Changing a nanobody against a heavy-metal-associated domain

The starting design was a 120-residue nanobody that sat mainly against helices of its target, a heavy-metal-associated domain-containing protein from Peptococcaceae bacterium. Every structure and outcome here was computed, and none comes from a binding experiment.

Target: MSWYFQNKNQIDSALLIITNMSTKEDFLKIKNEFMSVEGIKDVKYYPSKRIQVLYDNGKITLQHLTMILDKTGYKYVKRACRNCMK

Starting design: QVKLQQSGGGLVQPGGSLRLSCAASESISSSYYAGWYRQAPGNQRELVATISGIGNAHYADSVKGRFTISRDNAKNTVYLQMNNLEPGDTAVYYCNLLRLRPRPPPSDYWGQGTQVTVSS

The predicted pose of the binder on its target:
Amino acid sequence: MSWYFQNKNQIDSALLIITNMSTKEDFLKIKNEFMSVEGIKDVKYYPSKRIQVLYDNGKITLQHLTMILDKTGYKYVKRACRNCMK
Amino acid sequence: QVKLQQSGGGLVQPGGSLRLSCAASESISSSYYAGWYRQAPGNQRELVATISGIGNAHYADSVKGRFTISRDNAKNTVYLQMNNLEPGDTAVYYCNLLRLRPRPPPSDYWGQGTQVTVSS
Repeated sequence: MSWYFQNKNQIDSALLIITNMSTKEDFLKIKNEFMSVEGIKDVKYYPSKRIQVLYDNGKITLQHLTMILDKTGYKYVKRACRNCMK
Repeated sequence: QVKLQQSGGGLVQPGGSLRLSCAASESISSSYYAGWYRQAPGNQRELVATISGIGNAHYADSVKGRFTISRDNAKNTVYLQMNNLEPGDTAVYYCNLLRLRPRPPPSDYWGQGTQVTVSS
């Protein structure tokens, strides 16, 4: 129950709306912050002030993502659901 | 439990400088964000500066160019160098460590607060 699950890295994603992200430079600052953290694999931009954060759920939790954002001065809408695009 | 001991505040004239220190009771590493926050009377606590484990720093717009955050992992200490101080910088300053270890959940640790007063 088992050795196989313990050896499987699972990549989760979170979609966040960053309300004061206005420019590509803002996105790059946010991406730089996340990419410096162990367990974060990628940060993707989507229109309408959205980002998708890809992370190893054995190393990073959704709570970590929001705590990191709190330290950057960027504001987000807490609709944190792993795959919530609806 | 991480304990944070702050020092270095006080009274200073406008244009002056202070260096705040925050010593941690355990080794700090690349899995820690460190930061300084401040709170003036009647206001909510606000971010001043943060630094990641690999040295990426972020500053509030109001302090950019005047304040510098740094960390010395050998001394388990985080610093805030405050130059060209203004009356609007008057506040209680708090240091913060965020531990980003997966399991147990992340933990925020706060120092006791240090008064900084900028007055002629």

Residues are numbered sequentially along each chain, not by an antibody scheme. The nanobody surrounded the target's K71: its Y37 and N96 hydrogen-bonded to that lysine, T50 bonded to the lysine's backbone, and Y33, L47, T50 and L98 packed against it. The binder's Y33 also bonded to target E33. In CDR2, I54 rested on target S36 and H58 bonded to the backbone of target T72. From CDR3, L98, L100, P102 and P106 covered the target's V37, K59, Q63, H64, M67 and I68. Framework K64 lay near the target's like-charged K29.

Step 1. D108W lowered predicted affinity. The CDR3 aspartate had only grazed the target's M67 and K71, and with tryptophan there the complex could not be modelled confidently. A bulky ring may not have fitted, or the negative charge near K71 may have been missed. D108 was kept.

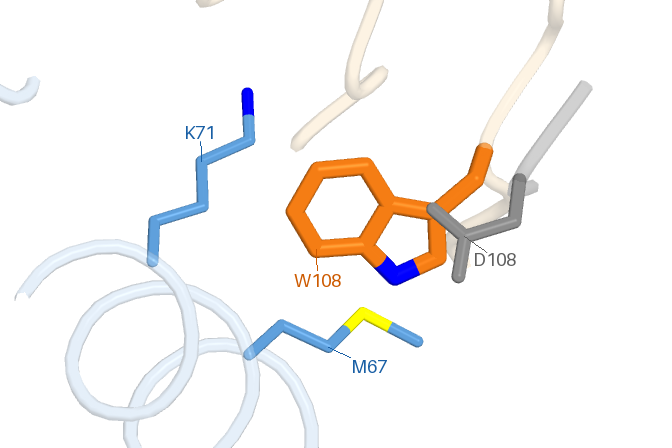
D108W beside target M67 and K71, with the old side chain gray, the new one orange and target residues blue, as in all the close-ups. Throughout, dashed lines are the polar contacts of just the one model drawn; some don't hold up in repeat predictions, and the text doesn't count them.

Step 2. With T50D, the modelled interaction got weaker. Threonine in CDR2 had packed on target K71 and hydrogen-bonded to its backbone; the variant had no reliable pose. Aspartate might seem a natural partner for lysine, but it cannot normally donate a hydrogen bond to a backbone carbonyl and is costly to bury. The threonine stayed.

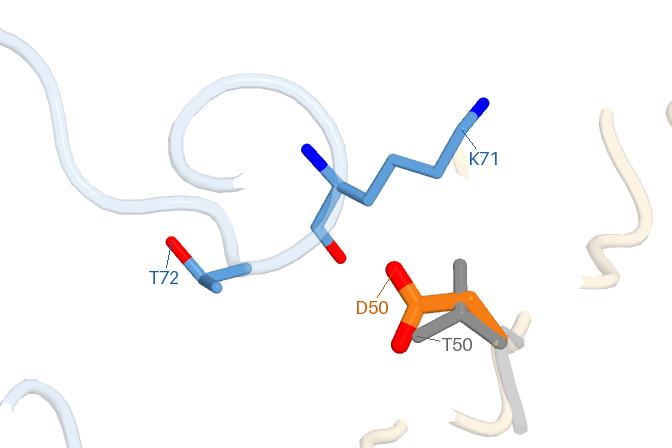
T50D laid onto the earlier design's pose, with target K71 and T72.

Step 3. S107V raised predicted affinity and entered the working design. Neither side chain made steady contact with the target. Elsewhere, the binder's S52 and N56 gained hydrogen bonds to target E33 and H58 packed on G73, while L47 lost contact with K71 and L100 with H64. Valine may have altered how CDR3 sat, but the contacts do not reveal the cause.

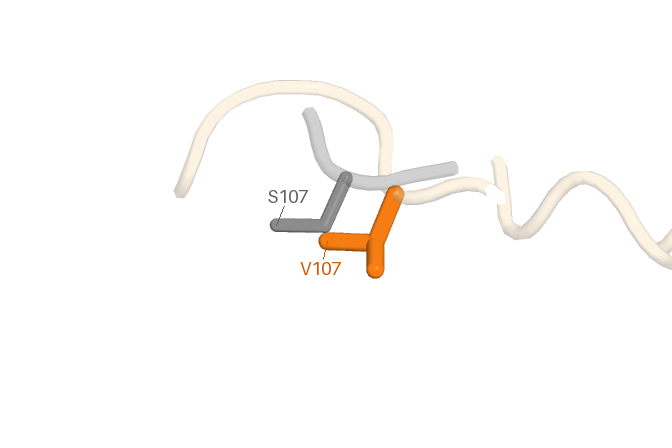
S107V, with no target residue close enough to be drawn.

Step 4. L98R made predicted affinity fall sharply. This CDR3 leucine had lain against target M67 and K71, and the arginine variant could not be placed with confidence. Leucine suits methionine and the hydrocarbon stem of lysine, whereas arginine probably crowded the site and brought like charges together. The change was dropped.

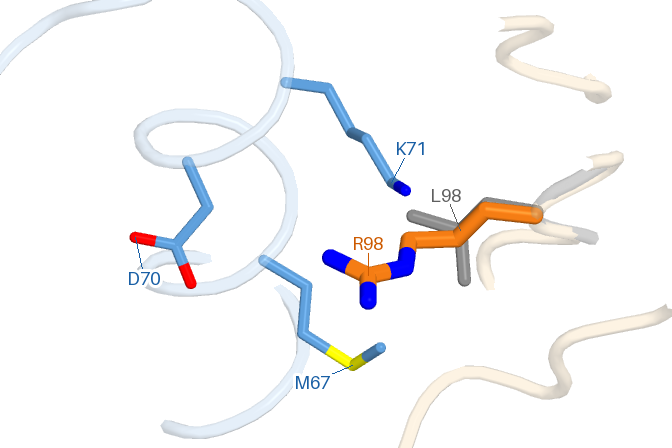
L98R laid onto the earlier design's pose, with target M67, D70 and K71.

Step 5. After H58Y, the modelled interaction was much stronger. Histidine had been packing on target T72 and G73. Tyrosine kept the T72 contact and reached target E33, both packing on it and hydrogen-bonding to it. The binder's Y33 also packed on E33, and L47 returned to K71. The longer aromatic side chain seems to have spanned this surface better, and it was carried forward.

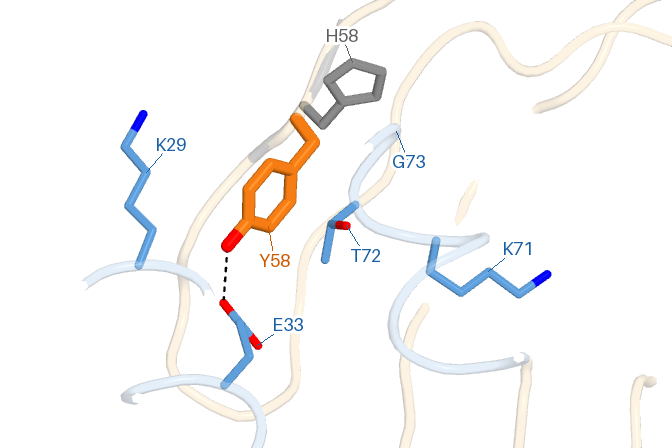
H58Y with target K29, E33, K71, T72 and G73.

Step 6. Y58R weakened the modelled interaction greatly. Tyrosine's contacts with target E33 and T72 gave way to an uncertain pose. Although arginine can pair with glutamate, it lacks tyrosine's rigid ring, and the target's nearby K29 and K71 may have repelled it. The working design kept Y58.

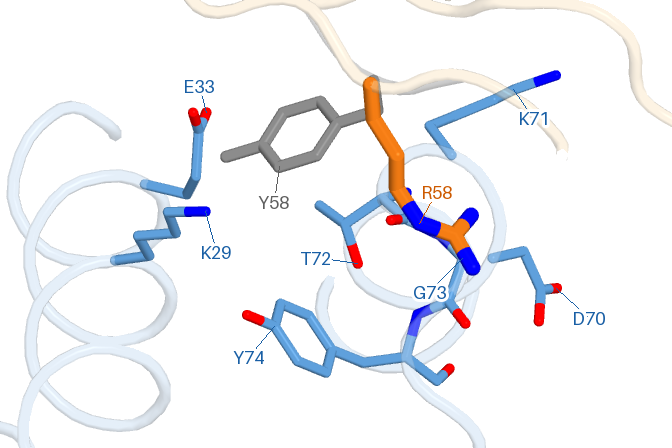
Y58R laid onto the earlier design's pose, with target K29, E33, D70, K71, T72, G73 and Y74.

Step 7. With P104Y, predicted affinity rose. Proline in CDR3 had only brushed target H64, whereas the new residue hydrogen-bonded to H64 through its backbone. The binder's L100 packed on V37 and H64, and R103 on K59. Replacing proline frees a backbone NH and relaxes the chain, so the gain may owe more to loop shape than to the tyrosine ring. The change was adopted.

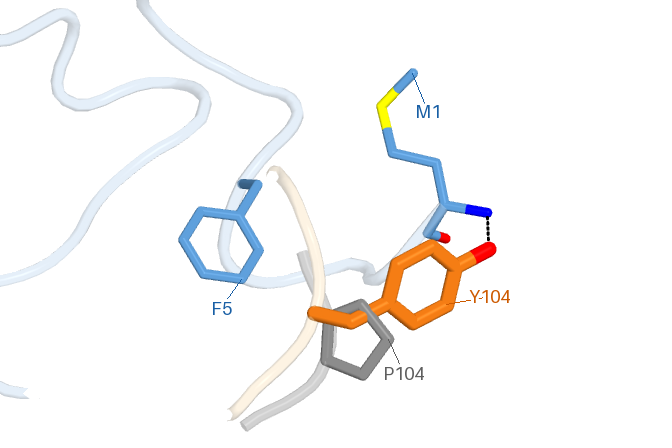
P104Y with target M1 and F5.

Step 8. Y32Q/G53K strengthened the modelled interaction, and both changes were carried forward. In CDR1, Y32 had made no steady contact, but glutamine hydrogen-bonded to target S36 and packed on V37. Position 53 in CDR2 had no lasting contact before or after. The binder's Y33 gained packing on target T72, while I54 left S36 and L100 left V37. Glutamine's amide suits a serine hydroxyl, but neither change was tested alone, so the credit cannot be assigned.

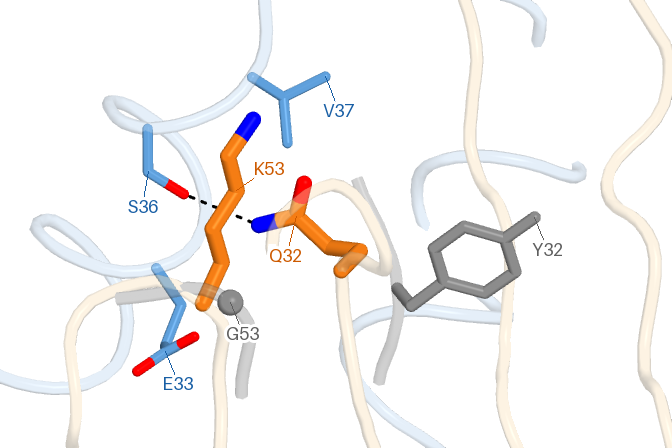
Y32Q/G53K with target E33, S36 and V37.

Step 9. Y58N reduced predicted affinity. Asparagine still packed on target T72 and found a hydrogen bond to the backbone of K71, but it no longer reached E33. The binder also lost L47's packing on K71 and a bond from the R101 backbone to H64. A short polar side chain apparently could not cover the same ground as tyrosine, which was retained.

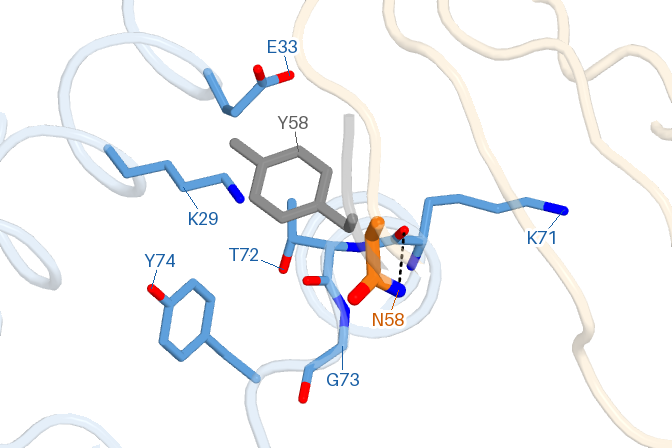
Y58N with target K29, E33, K71, T72, G73 and Y74.

Step 10. R103G left predicted affinity about the same. The CDR3 arginine had packed on target K59 and bonded to the backbone of target G58. Glycine lost these contacts, and the R101 bond to H64 went too, but the backbone-to-backbone hydrogen bond with K59 survived. This suggests that the side chain contributed little overall. R103 remained in the working design.

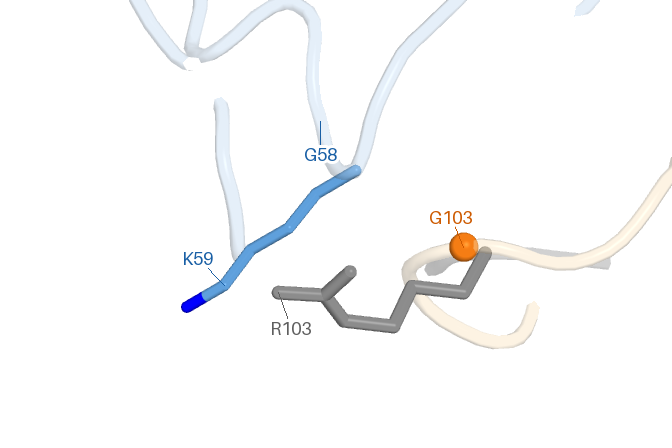
R103G with target G58 and K59.

Step 11. P102A made no real difference to the modelled interaction. Alanine packed on target E38 and K59 just as proline had, so a small side chain seemed sufficient at this point in CDR3. The change was not adopted.

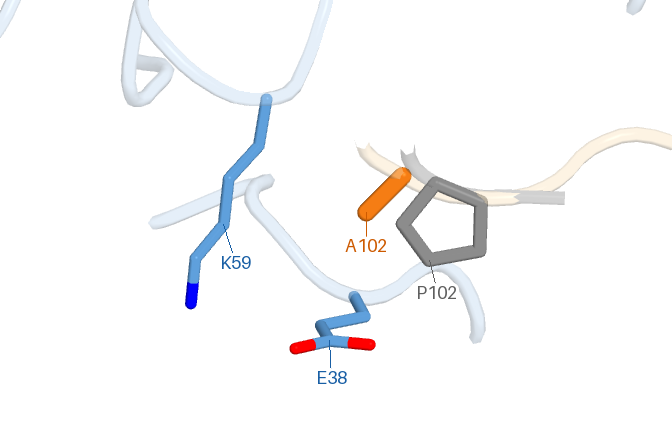
P102A with target E38 and K59.

Step 12. I54K brought a large fall in predicted affinity. Isoleucine in CDR2 had been packing on target N32 and E33. Lysine instead hydrogen-bonded to N32 and lay against S36, without forming a salt bridge to E33, and the binder's S52 lost its bond to that glutamate. The branched, nonpolar side chain probably supported the arrangement around E33 in a way the flexible lysine could not. I54 was kept.

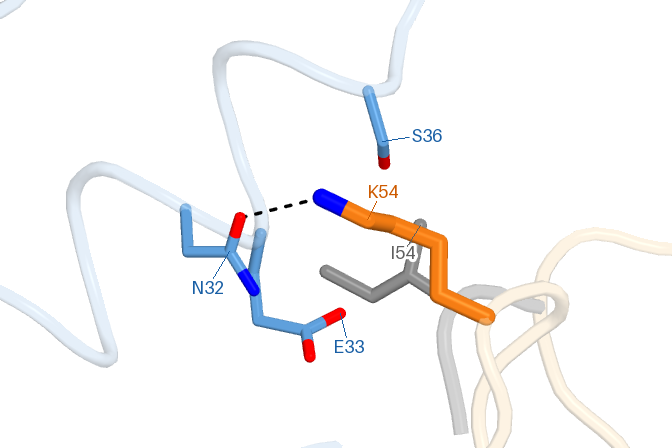
I54K with target N32, E33 and S36.

Step 13. The next change, L100A, gave a weaker modelled interaction. Leucine had packed on target H64 and I68, while alanine made no steady contact. The binder's R101 also lost its backbone bond to H64, and P102 came away from E38 and K59. The leucine, which stayed, probably both covered a hydrophobic patch and anchored the following stretch of CDR3.

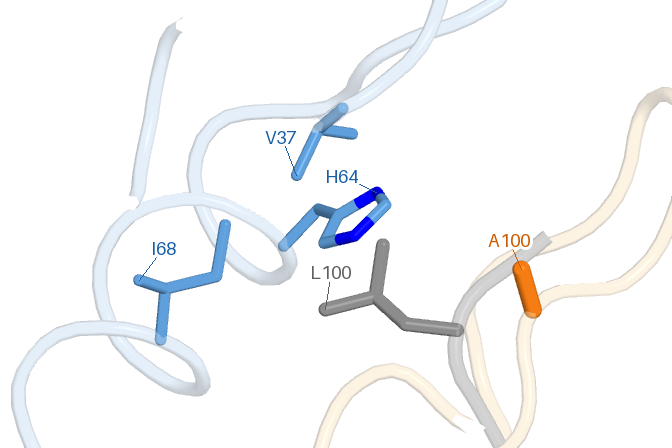
L100A with target V37, H64 and I68.

Step 14. With Y33E/S52R, predicted affinity dropped steeply. The binder's Y33 had packed on target E33, I68, K71 and T72, and both Y33 and S52 had hydrogen-bonded to E33. No dependable pose emerged for the variant. Glutamate would remove the ring and face a like charge, while arginine could crowd the space serine had occupied. Either or both may have been responsible, and neither was kept.

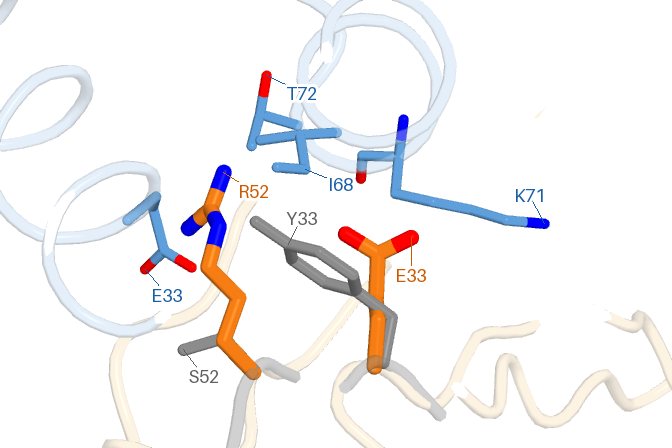
Y33E/S52R laid onto the earlier design's pose, with target E33, I68, K71 and T72.

Step 15. A57L/P102A left the modelled interaction essentially unchanged. In CDR2, A57 had made no steady contact, whereas L57 bonded through its backbone to target K29. The binder's N56 gained packing on K29 and E33, while Y58 gave up its E33 contacts and packed on G73. Alanine at 102 again preserved proline's contacts with target E38 and K59. The pair was set aside.

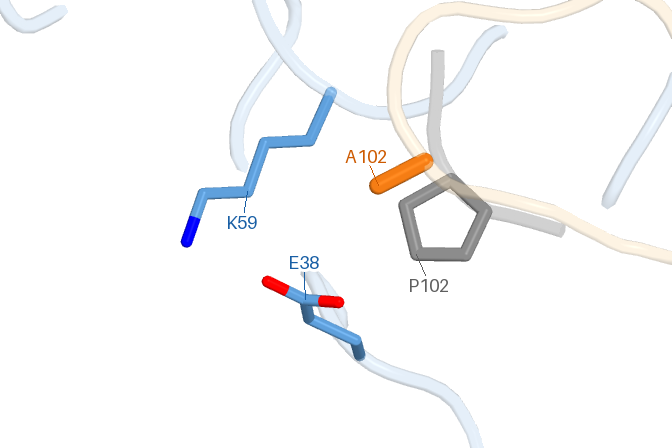
The P102A change of this pair, with target E38 and K59.

Step 16. With A57L alone, predicted affinity held about steady. The same backbone bond to target K29 appeared, along with the same shifts of the binder's N56 and Y58, which ties that rearrangement to A57L. Gains and losses apparently balanced, and the value of Y58 may therefore not rest solely on its bond to E33. A57 was retained.

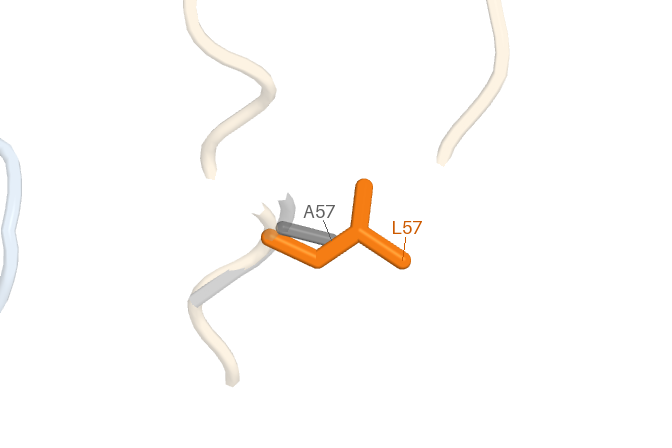
A57L, with no target residue near enough to be drawn.

Step 17. D108E had little effect on predicted affinity. By now the binder's D108 formed a salt bridge with target K71. Glutamate preserved it and added packing on M67, to no clear benefit. Alongside step 1, this suggests that the position suits an acidic side chain of either length. The aspartate stayed.

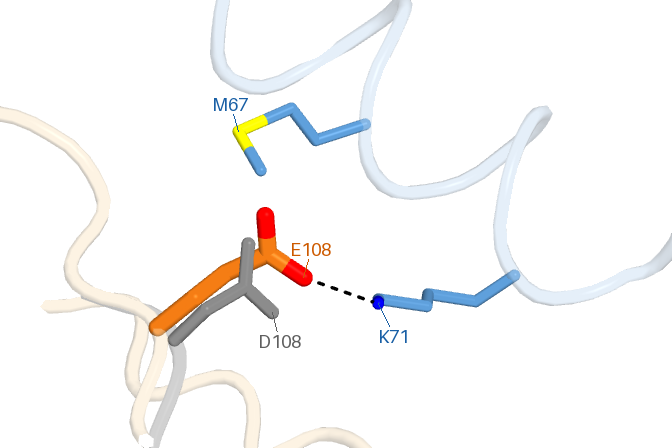
D108E with target M67 and K71.

The best design overall was the one reached at step 8, carrying Y32Q/G53K/H58Y/P104Y/S107V. Its predicted affinity was far higher than the starting design's, and its interface was modelled with confidence.

Final design: QVKLQQSGGGLVQPGGSLRLSCAASESISSSQYAGWYRQAPGNQRELVATISKIGNAYYADSVKGRFTISRDNAKNTVYLQMNNLEPGDTAVYYCNLLRLRPRYPPVDYWGQGTQVTVSS

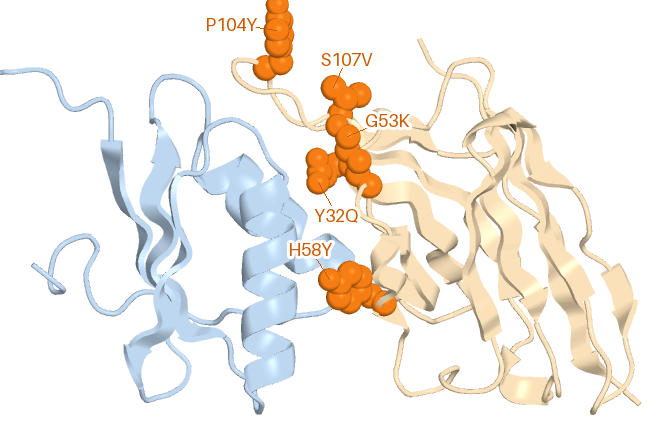
The whole final complex, with the target pale blue, the binder pale orange and side chains that differ from the start as orange spheres.

The predictions favored a binder built around the target's K71 and E33. Around K71, they preferred a small neutral hydrogen bonder at binder position 50, a nonpolar side chain at 98 and an acid at 108. The binder's Y37, L47 and N96 completed that site but were never varied. Around target E33, the favored arrangement had tyrosines at 33 and 58, nonpolar isoleucine at 54, and neutral hydrogen bonds from S52 and N56, although Y33 and S52 were only changed together.

Against target H64 and I68, the predictions favored leucine's bulk at binder position 100, followed by a loop able to make backbone bonds to H64 and K59. Tyrosine was preferred to proline at 104, and valine to serine at 107, while 57, 102 and 103 tolerated the substitutions tried. Q32 reached target S36 and V37, but its benefit was not separated from that of K53.

The predictions argued against shrinking the side chains at 58 or 100, putting a bulky ring at 108, or introducing charge at the closely packed positions 50, 54, 58 and 98, even where an opposite charge on the target lay close by.